# Interface substitutions in a minibinder designed against Paramecium dynein light chain

The starting design was a 90-residue minibinder, modelled with its five-stranded sheet lying across the strands of a Paramecium dynein light chain, between a target helix on one side and a long loop on the other.

Target sequence: MSFDKLQPVIKQIDMSDEMQREVIEVSRQAIDKSSTDQQIASYIKDELRAKYHGTWHCIVGRNFGSYVTHETKHYIYFYIGQLAIMLFKTG

Starting binder sequence: EEFDYEAEGFEILMEDEDGEITAYLKISDEPPDSPNHVGIFLSRQRDDEGELRFYLLVERGGRMTYTRFADEAEFAAAARAAVAEARAAQ

Folding the sequences together gives this model.
């Protein structure tokens, strides 16, 4: 089943609507093109760094934290299916 | 010399060909969405100038905070101390 048909479930977000849409699209592409959670995380991080610059951190998996950060911009934590994705910028 | 994430108990969640790493260690037995959840992320990323930077990120009390290091030895010491402190508090 393709992940492009699953609706994302947003748990936390602090980014523009346009950036949110881009992150979700990039995440679907990463899932479609990658074999592992590590490859998905790397793909997403590289795409966002190319578009927005700065230091990005991306975590993909099923068993990690889900809490608010002090970072005020460019943070999202969401699910596509059972896969949790956390993405944020620190600088 | 180089910090061995897995030997220190962390699971590597992302490692790429540029040498960037994100790793995670769950400290508490609490569910991830619990305010009592305690976990530690370690992140090694390149900045805009291509230099490696190290991040110790602690999830505790419903929030995540971080400390940034330029020096890997200082990062390693801080990471080990954070793990020991978090485990002792359990």
């Amino acid at each position: 089943m393709s992940f492009d048909k699953l609706q994302p479930v947003i748990k936390q977000i602090d980014m523009s609507d346009e950036m949110q849409r881009e992150v979700i699209e990039v995440s679907r592409q990463a899932i479609d093109k990658s074999s592992t959670d590590q490859q998905i995380a790397s793909y997403i991080k590289d795409e966002l760094r190319a578009k927005y610059h700065g230091t990005w951190h991306c975590i993909v998996g099923r068993n990690f934290g889900s809490y608010v950060t002090h970072e005020t911009k460019h943070y999202i934590y969401f699910y596509i299916g059972q896969l949790a994705i956390m993405l944020f910028k620190t600088g | 010399e180089e910090f061995d994430y897995e030997a220190e108990g962390f699971e590597i969640l992302m490692e790429d060909e540029d040498g960037e790493i994100t790793a995670y260690l769950k400290i508490s037995d609490e569910p991830p969405d619990s305010p009592n959840h305690v976990g530690i992320f370690l992140s090694r990323q390149r900045d805009d100038e291509g230099e490696l930077r190290f991040y110790l990120l602690v999830e505790r009390g419903g929030r995540m905070t971080y400390t940034r290091f330029a020096d890997e030895a200082e990062f390693a010491a801080a990471a080990r101390a954070a793990v020991a402190e978090a485990r002792a508090a359990q």

At the helix, binder Met14 rested against target Ala41, Ser42 and Lys45, while nearby acidic side chains paired with target Lys45 and Arg49. In the centre, binder Phe41 and Leu57 covered the target's hydrophobic Ile59, Met86 and Phe88. Binder Tyr24 met the target loop at Phe64 and Gly65.

Each variant was compared with its parent, the best design up to that point. All structures and effects were computed, and none was confirmed by experiment.

## 1. Q45L, Y55F and E59Q

Together, Q45L, Y55F and E59Q had a large positive predicted effect. On strand 3, binder Gln45 had touched only target Thr55, whereas leucine also reached Lys45 and His57, plausibly burying more nonpolar surface. On strand 4, Phe55 preserved the tyrosine's contacts, and Gln59 hydrogen-bonded to the backbone of target Gly65, where glutamate had merely rested. No substitution could be credited alone, and all three entered the new parent.

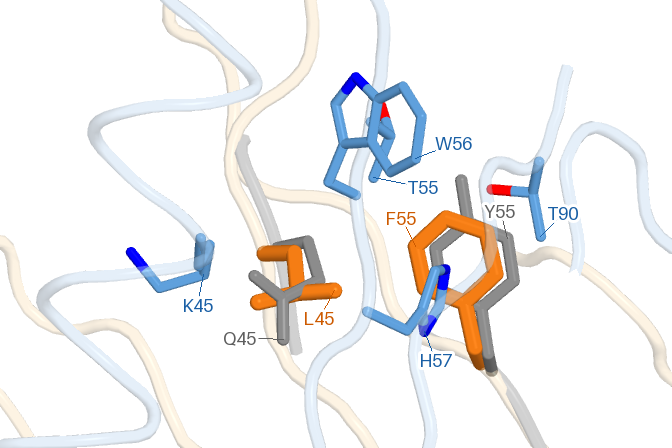
Q45L and Y55F near target Lys45, Thr55, His57 and Thr90, with old side chains in gray, new ones in orange and target residues in blue. These views use one predicted model apiece and draw its polar contacts as dashes; a bond that most other predictions lack is treated as absent in the text.

## 2. E11H, D16S and Y66V

The variant carrying E11H, D16S and Y66V scored below the parent. Serine removed the salt bridge from binder Asp16 to target Lys45. Binder Val66 kept a backbone hydrogen bond to target Glu71 but lost the tyrosine's packing against Glu71, Thr72 and Thr90. Either loss may have contributed, while position 11 had no stable partner in either form.

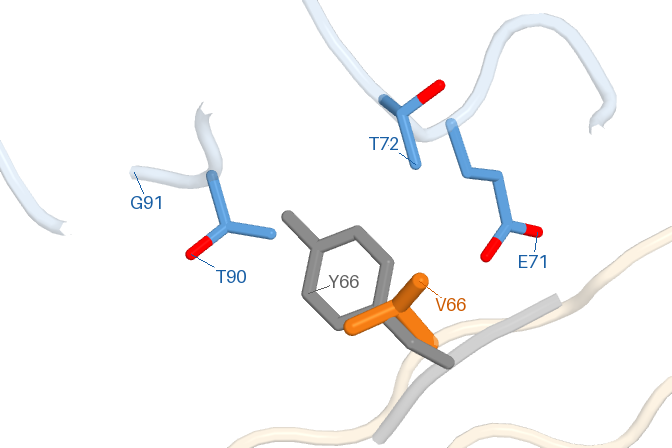
Y66V beside target Glu71, Thr72 and Thr90.

## 3. H37Y, F41I and E49D

The combined predicted effect of H37Y, F41I and E49D was neutral, and the parent was retained. Binder Tyr37 added a hydrogen bond to the backbone of target Gly65, while the smaller Ile41 kept target Ile59 but gave up Phe64 and Met86. Position 49 stayed out of contact. Gain and loss may have cancelled, or each may have mattered little.

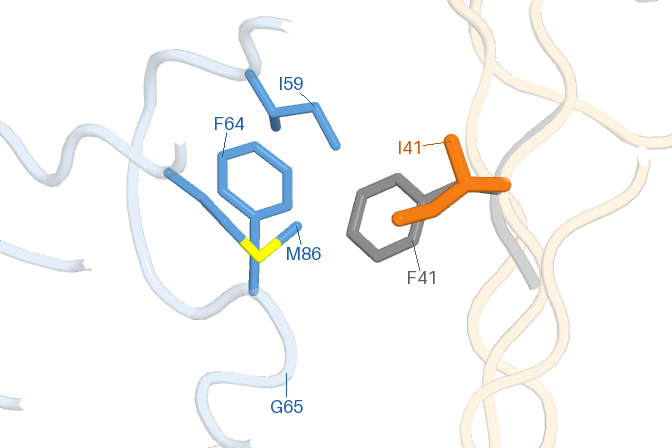
F41I with target Ile59, Phe64 and Met86.

## 4. M14S, Q59E and M64F

With M14S, Q59E and M64F, the design was far less likely to bind, by the model, and could not be placed reliably. In the parent, binder Met14 lay along the target helix, Gln59 bonded to target Gly65, and Met64 contacted target Tyr67, Met86 and Phe88. Lost helix packing, a lost hydrogen-bond donor and a rigid ring replacing flexible methionine were all possible causes.

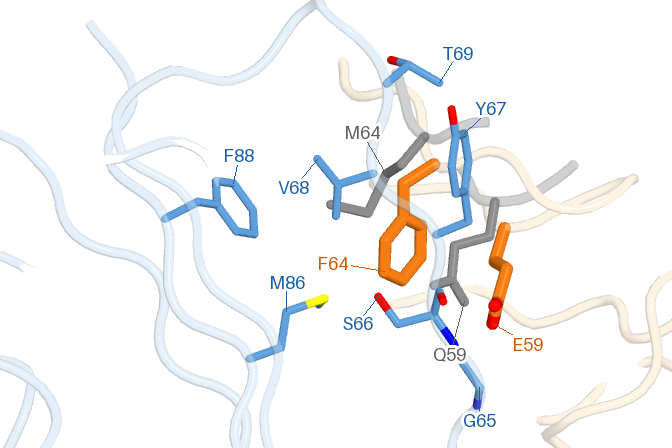
M64F and Q59E near target Gly65 to Thr69, Met86 and Phe88.

## 5. D48S, F55N and Q59H

D48S, F55N and Q59H had a negative predicted effect. Binder Ser48 added contact with target His53, and His59 bonded to target Ser66 in place of Gly65. Binder Asn55 hydrogen-bonded to target Thr90 but lost the ring's packing against Thr55 and Thr90. The new polar contacts apparently did not repay what was removed.

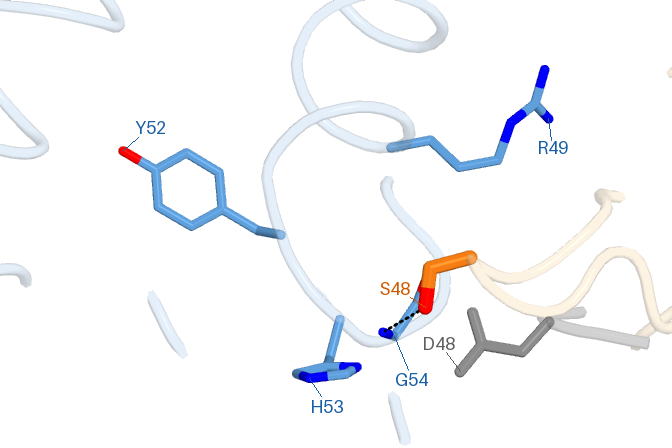
D48S beside target Arg49, His53 and Gly54.

## 6. R63E

R63E alone scored level with the parent and was not kept. Arginine had only grazed target Tyr67 and Thr69, and glutamate similarly grazed Tyr67 and Val68. Tolerance of a charge reversal suggested that this side chain contributed little.

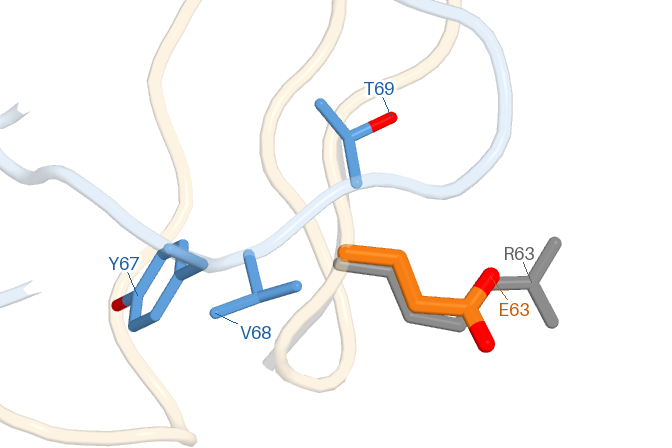
R63E near target Tyr67, Val68 and Thr69.

## 7. P31E

P31E left the prediction essentially unchanged, so the parent stood. Neither residue at this loop position engaged the target consistently, and the loss of contact between binder His37 and target Gly65 carried no evident cost.

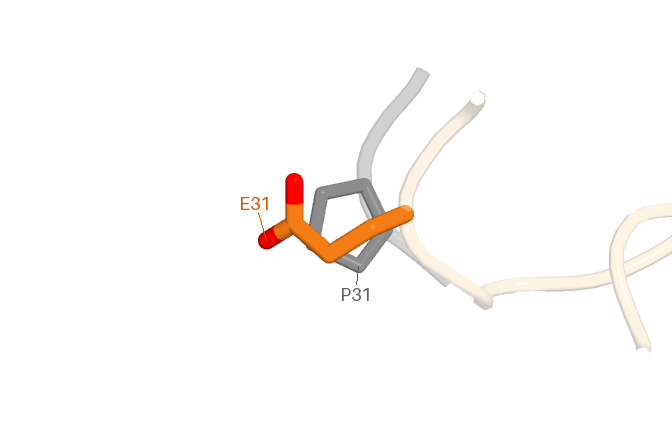
P31E, with no target residue near enough to be drawn.

## 8. E15V, G19D and F41I

The combination of E15V, G19D and F41I scored above the parent and replaced it. The contacts did not explain why. Binder position 15 still just brushed target Gln38, position 19 remained unengaged, and Ile41 reduced the phenylalanine's packing to a light touch on target Ile59. Binder His37 gained target Tyr67, but some helix contacts disappeared. Since F41I also occurred in the neutral variant 3, its companions seemed to matter.

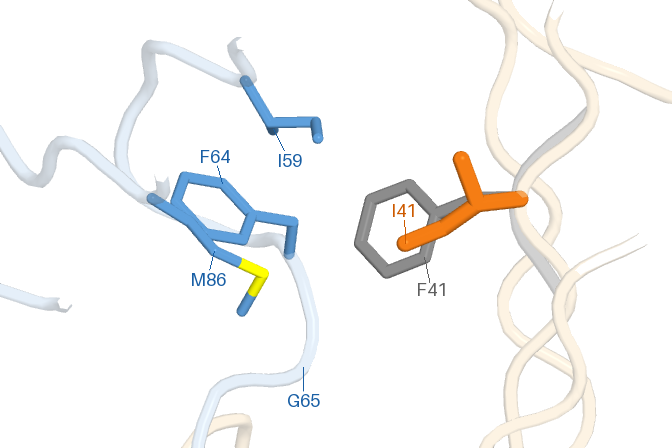
F41I alongside target Ile59, Phe64, Gly65 and Met86.

## 9. D33T, F55A and Y66F

The predicted effect of D33T, F55A and Y66F was strongly negative, and no dependable complex emerged. Binder Asp33 had been marginal to the interface, and Y66F removed only a hydroxyl. F55A deleted a ring that covered target Thr55, His57 and Thr90, making it the likeliest cause, although it was not tested alone.

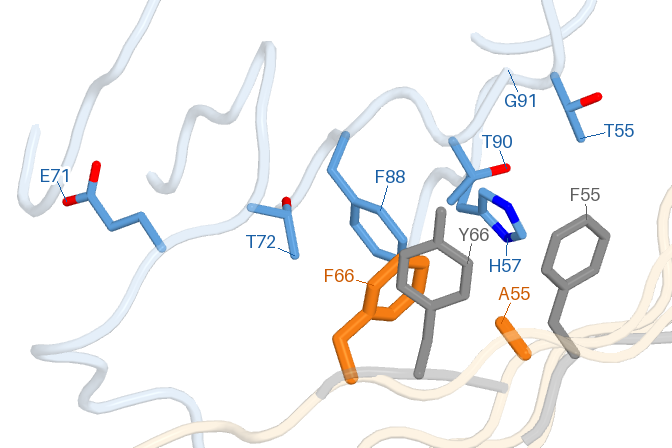
Y66F and F55A near target Thr55, His57, Glu71 and Thr90.

## 10. Y24I, I41Y and L57K

Introducing Y24I, I41Y and L57K put the variant far below the parent and left its placement uncertain. Isoleucine could not reproduce the hydroxyl or ring of binder Tyr24, which had engaged target Gly65 and Phe64. Tyr41 added bulk in the centre, and Lys57 put a charge where leucine had met target Phe88. Any of these might have disrupted the fit.

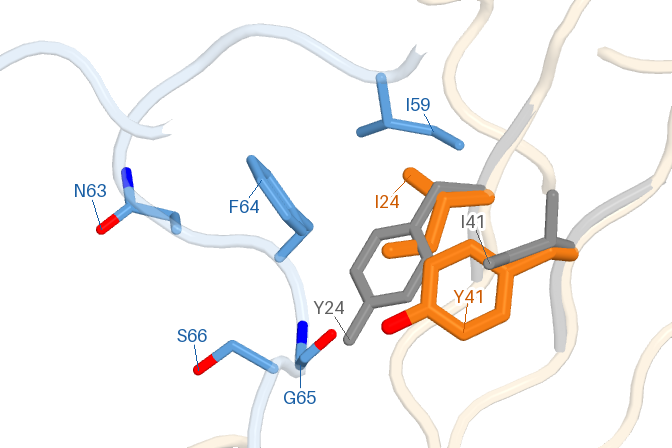
Y24I and I41Y near target Ile59, Phe64 and Gly65, with the variant overlaid on the earlier design's pose.

## 11. S43L

By itself, S43L made the design much less likely to bind, by the model. Binder Ser43 had hydrogen-bonded to target His57, whereas leucine leaned on Ile59. The binder shifted, losing the salt bridge between its Asp16 and target Lys45 and part of its Met14 packing. This central site appeared to need a small polar side chain despite its hydrophobic neighbours.

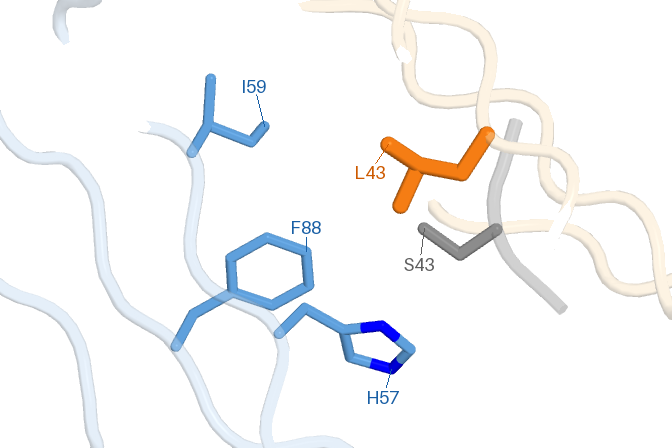
S43L among target His57, Ile59 and Phe88.

## 12. Y24T, P32N and H37I

Y24T, P32N and H37I together scored below the parent. The original residues had held the target loop from Asn63 to Tyr67 through packing and hydrogen bonds, and none of the replacements kept a stable contact. The bond from binder Ser43 to target His57 also disappeared. A looser hold on the loop probably explained the decline.

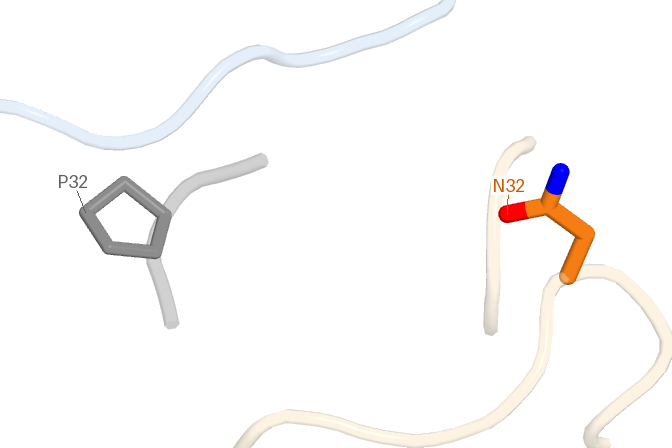
P32N, with the old binder overlaid on the new pose and no target residue near enough to be drawn.

## 13. Y66T

The single substitution Y66T had a positive predicted effect and was carried forward. Threonine kept contact with target Thr90 while releasing Glu71 and Thr72. Elsewhere, a few contacts lapsed, but binder Leu13 gained target Ile59 and Phe64, and binder Asp33 reached target Lys11. The smaller residue may have let the sheet settle more favorably. The similarly sized valine had been tried only in combination, so variant 2's decline could have come from its other substitutions or from valine's lack of a hydroxyl.

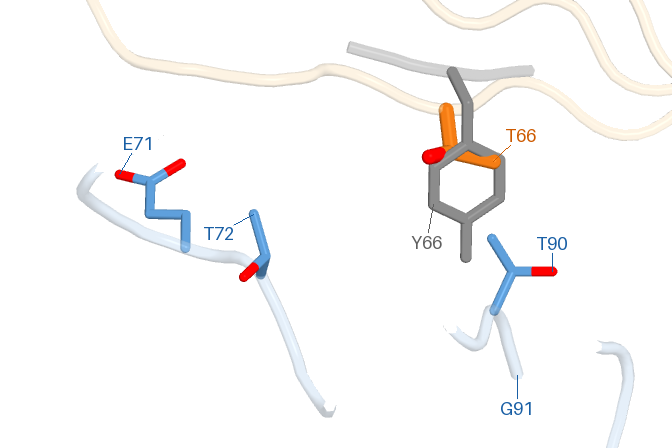
Y66T next to target Glu71, Thr72 and Thr90.

## 14. D16T, Q59V and R63K

A variant with D16T, Q59V and R63K scored far below the new parent. Binder Thr16 could not keep the salt bridge to target Lys45. Binder Gln59 by now bonded to target Ser66 and the Tyr67 backbone and lay against Val68, whereas valine only brushed Tyr67. Position 63 remained peripheral, which pointed to the other two substitutions.

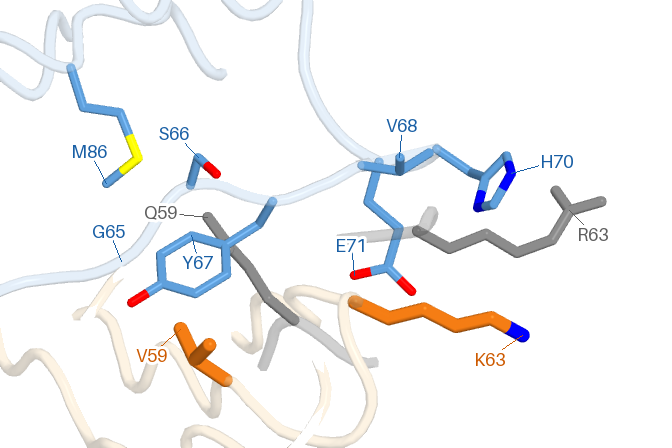
Q59V and R63K near target Ser66, Tyr67, Val68 and His70.

## 15. L13V, D33A and I41M

For L13V, D33A and I41M, the predicted effect was strongly negative. The shorter binder Val13 retained target Ile59 but not Phe64, Ala33 lost a salt bridge to target Lys11, and Met41 exchanged target Met86 for Ile59 while keeping Phe88. Binder Gln59 also moved a hydrogen bond from target Ser66 to Gly65. The cost may have been spread across these changes.

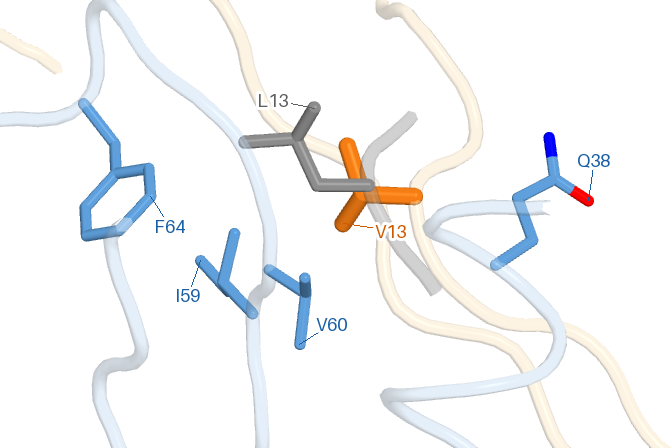
L13V with target Gln38, Ile59 and Phe64.

## 16. L57D

L57D alone left the design far less likely to bind, by the model, with no reliable binding arrangement. Binder Leu57 had rested on target Phe88. Aspartate is shorter and costly to remove from water, so it probably could not cover that ring. The lysine in variant 10 was consistent with this site disfavoring either charge.

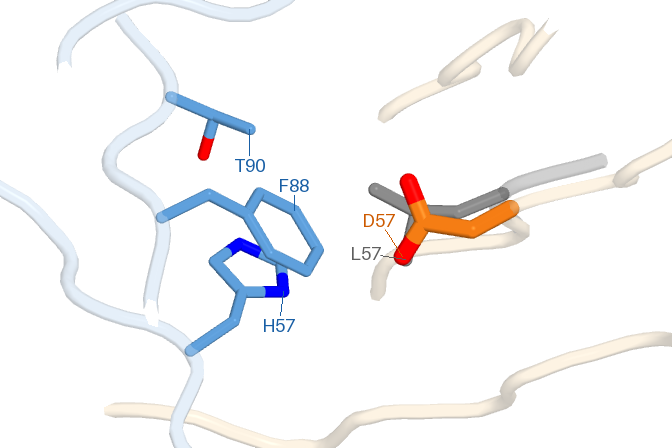
L57D near target His57, Phe88 and Thr90.

## 17. L13Q, Q59R and M64W

Combining L13Q, Q59R and M64W produced a large negative predicted effect. Binder Gln13 lost target Phe64, Arg59 kept none of glutamine's loop contacts, and Trp64 touched target Val68 and Thr69 but no longer Phe88. Binder Tyr24 and Pro32 also lost hydrogen bonds to the loop, suggesting that the larger side chains disturbed this edge of the interface.

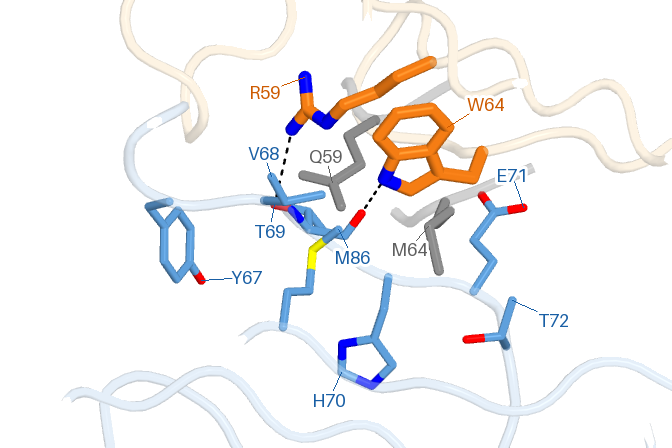
M64W and Q59R beside target Tyr67 to Thr72 and Met86.

## 18. Y24Q

Y24Q scored far below the parent. Binder Tyr24 had spanned target Ile59, Phe64 and Gly65 and bonded to the Gly65 backbone. Glutamine kept Phe64 and bonded to the Asn63 backbone instead, while binder Leu13 and Thr22 both lost target Ile59. The ring therefore seemed to support neighbouring packing in a way that a flexible amide could not.

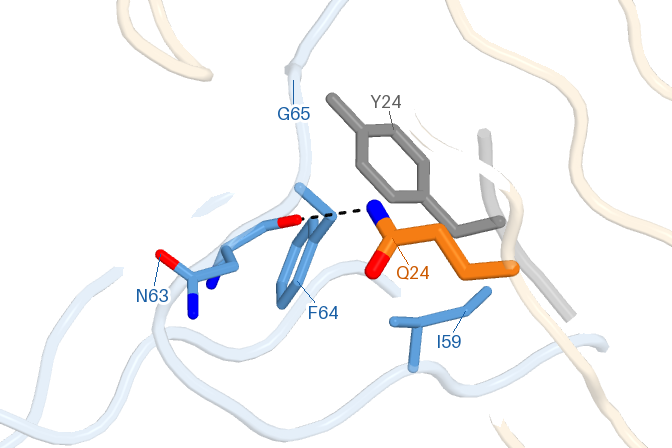
Y24Q with target Ile59, Asn63, Phe64 and Gly65.

## The final design and the target's preferences

Variant 13 was the best design overall and scored far above the start. It carried E15V, G19D, F41I, Q45L, Y55F, E59Q and Y66T, and its interface was predicted with confidence.

Final binder sequence: EEFDYEAEGFEILMVDEDDEITAYLKISDEPPDSPNHVGIILSRLRDDEGELRFFLLVQRGGRMTTTRFADEAEFAAAARAAVAEARAAQ

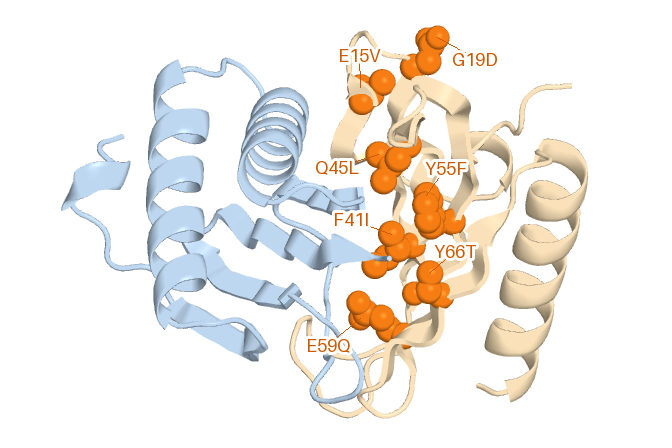
The final complex, with the target in pale blue, the binder in pale orange and side chains that differ from the start as orange spheres.

Over the target's strands, the predictions favored a largely hydrophobic binder face: Leu57, Ile41 and Met64 around target Phe88, Leu45 and Phe55 over target Thr55 and His57, and Leu13 against target Ile59 and Phe64. Within that face, they preferred small hydroxyl-bearing residues at binder position 43, where serine bonded to target His57, and at position 66, where threonine met target Thr90.

At the edges, the favored designs held the target loop with binder Tyr24, Pro32, His37 and Gln59, and the helix with Met14. Acidic binder Asp16, Glu20 and Asp33 complemented the target's basic Lys45, Arg49 and Lys11. Most of these assignments rested on contacts or grouped substitutions, whereas single substitutions showed that positions 31 and 63 tolerated glutamate. The predictions argued most clearly against a charge at binder position 57, a bulky nonpolar residue at 43 and loss of the tyrosine at 24.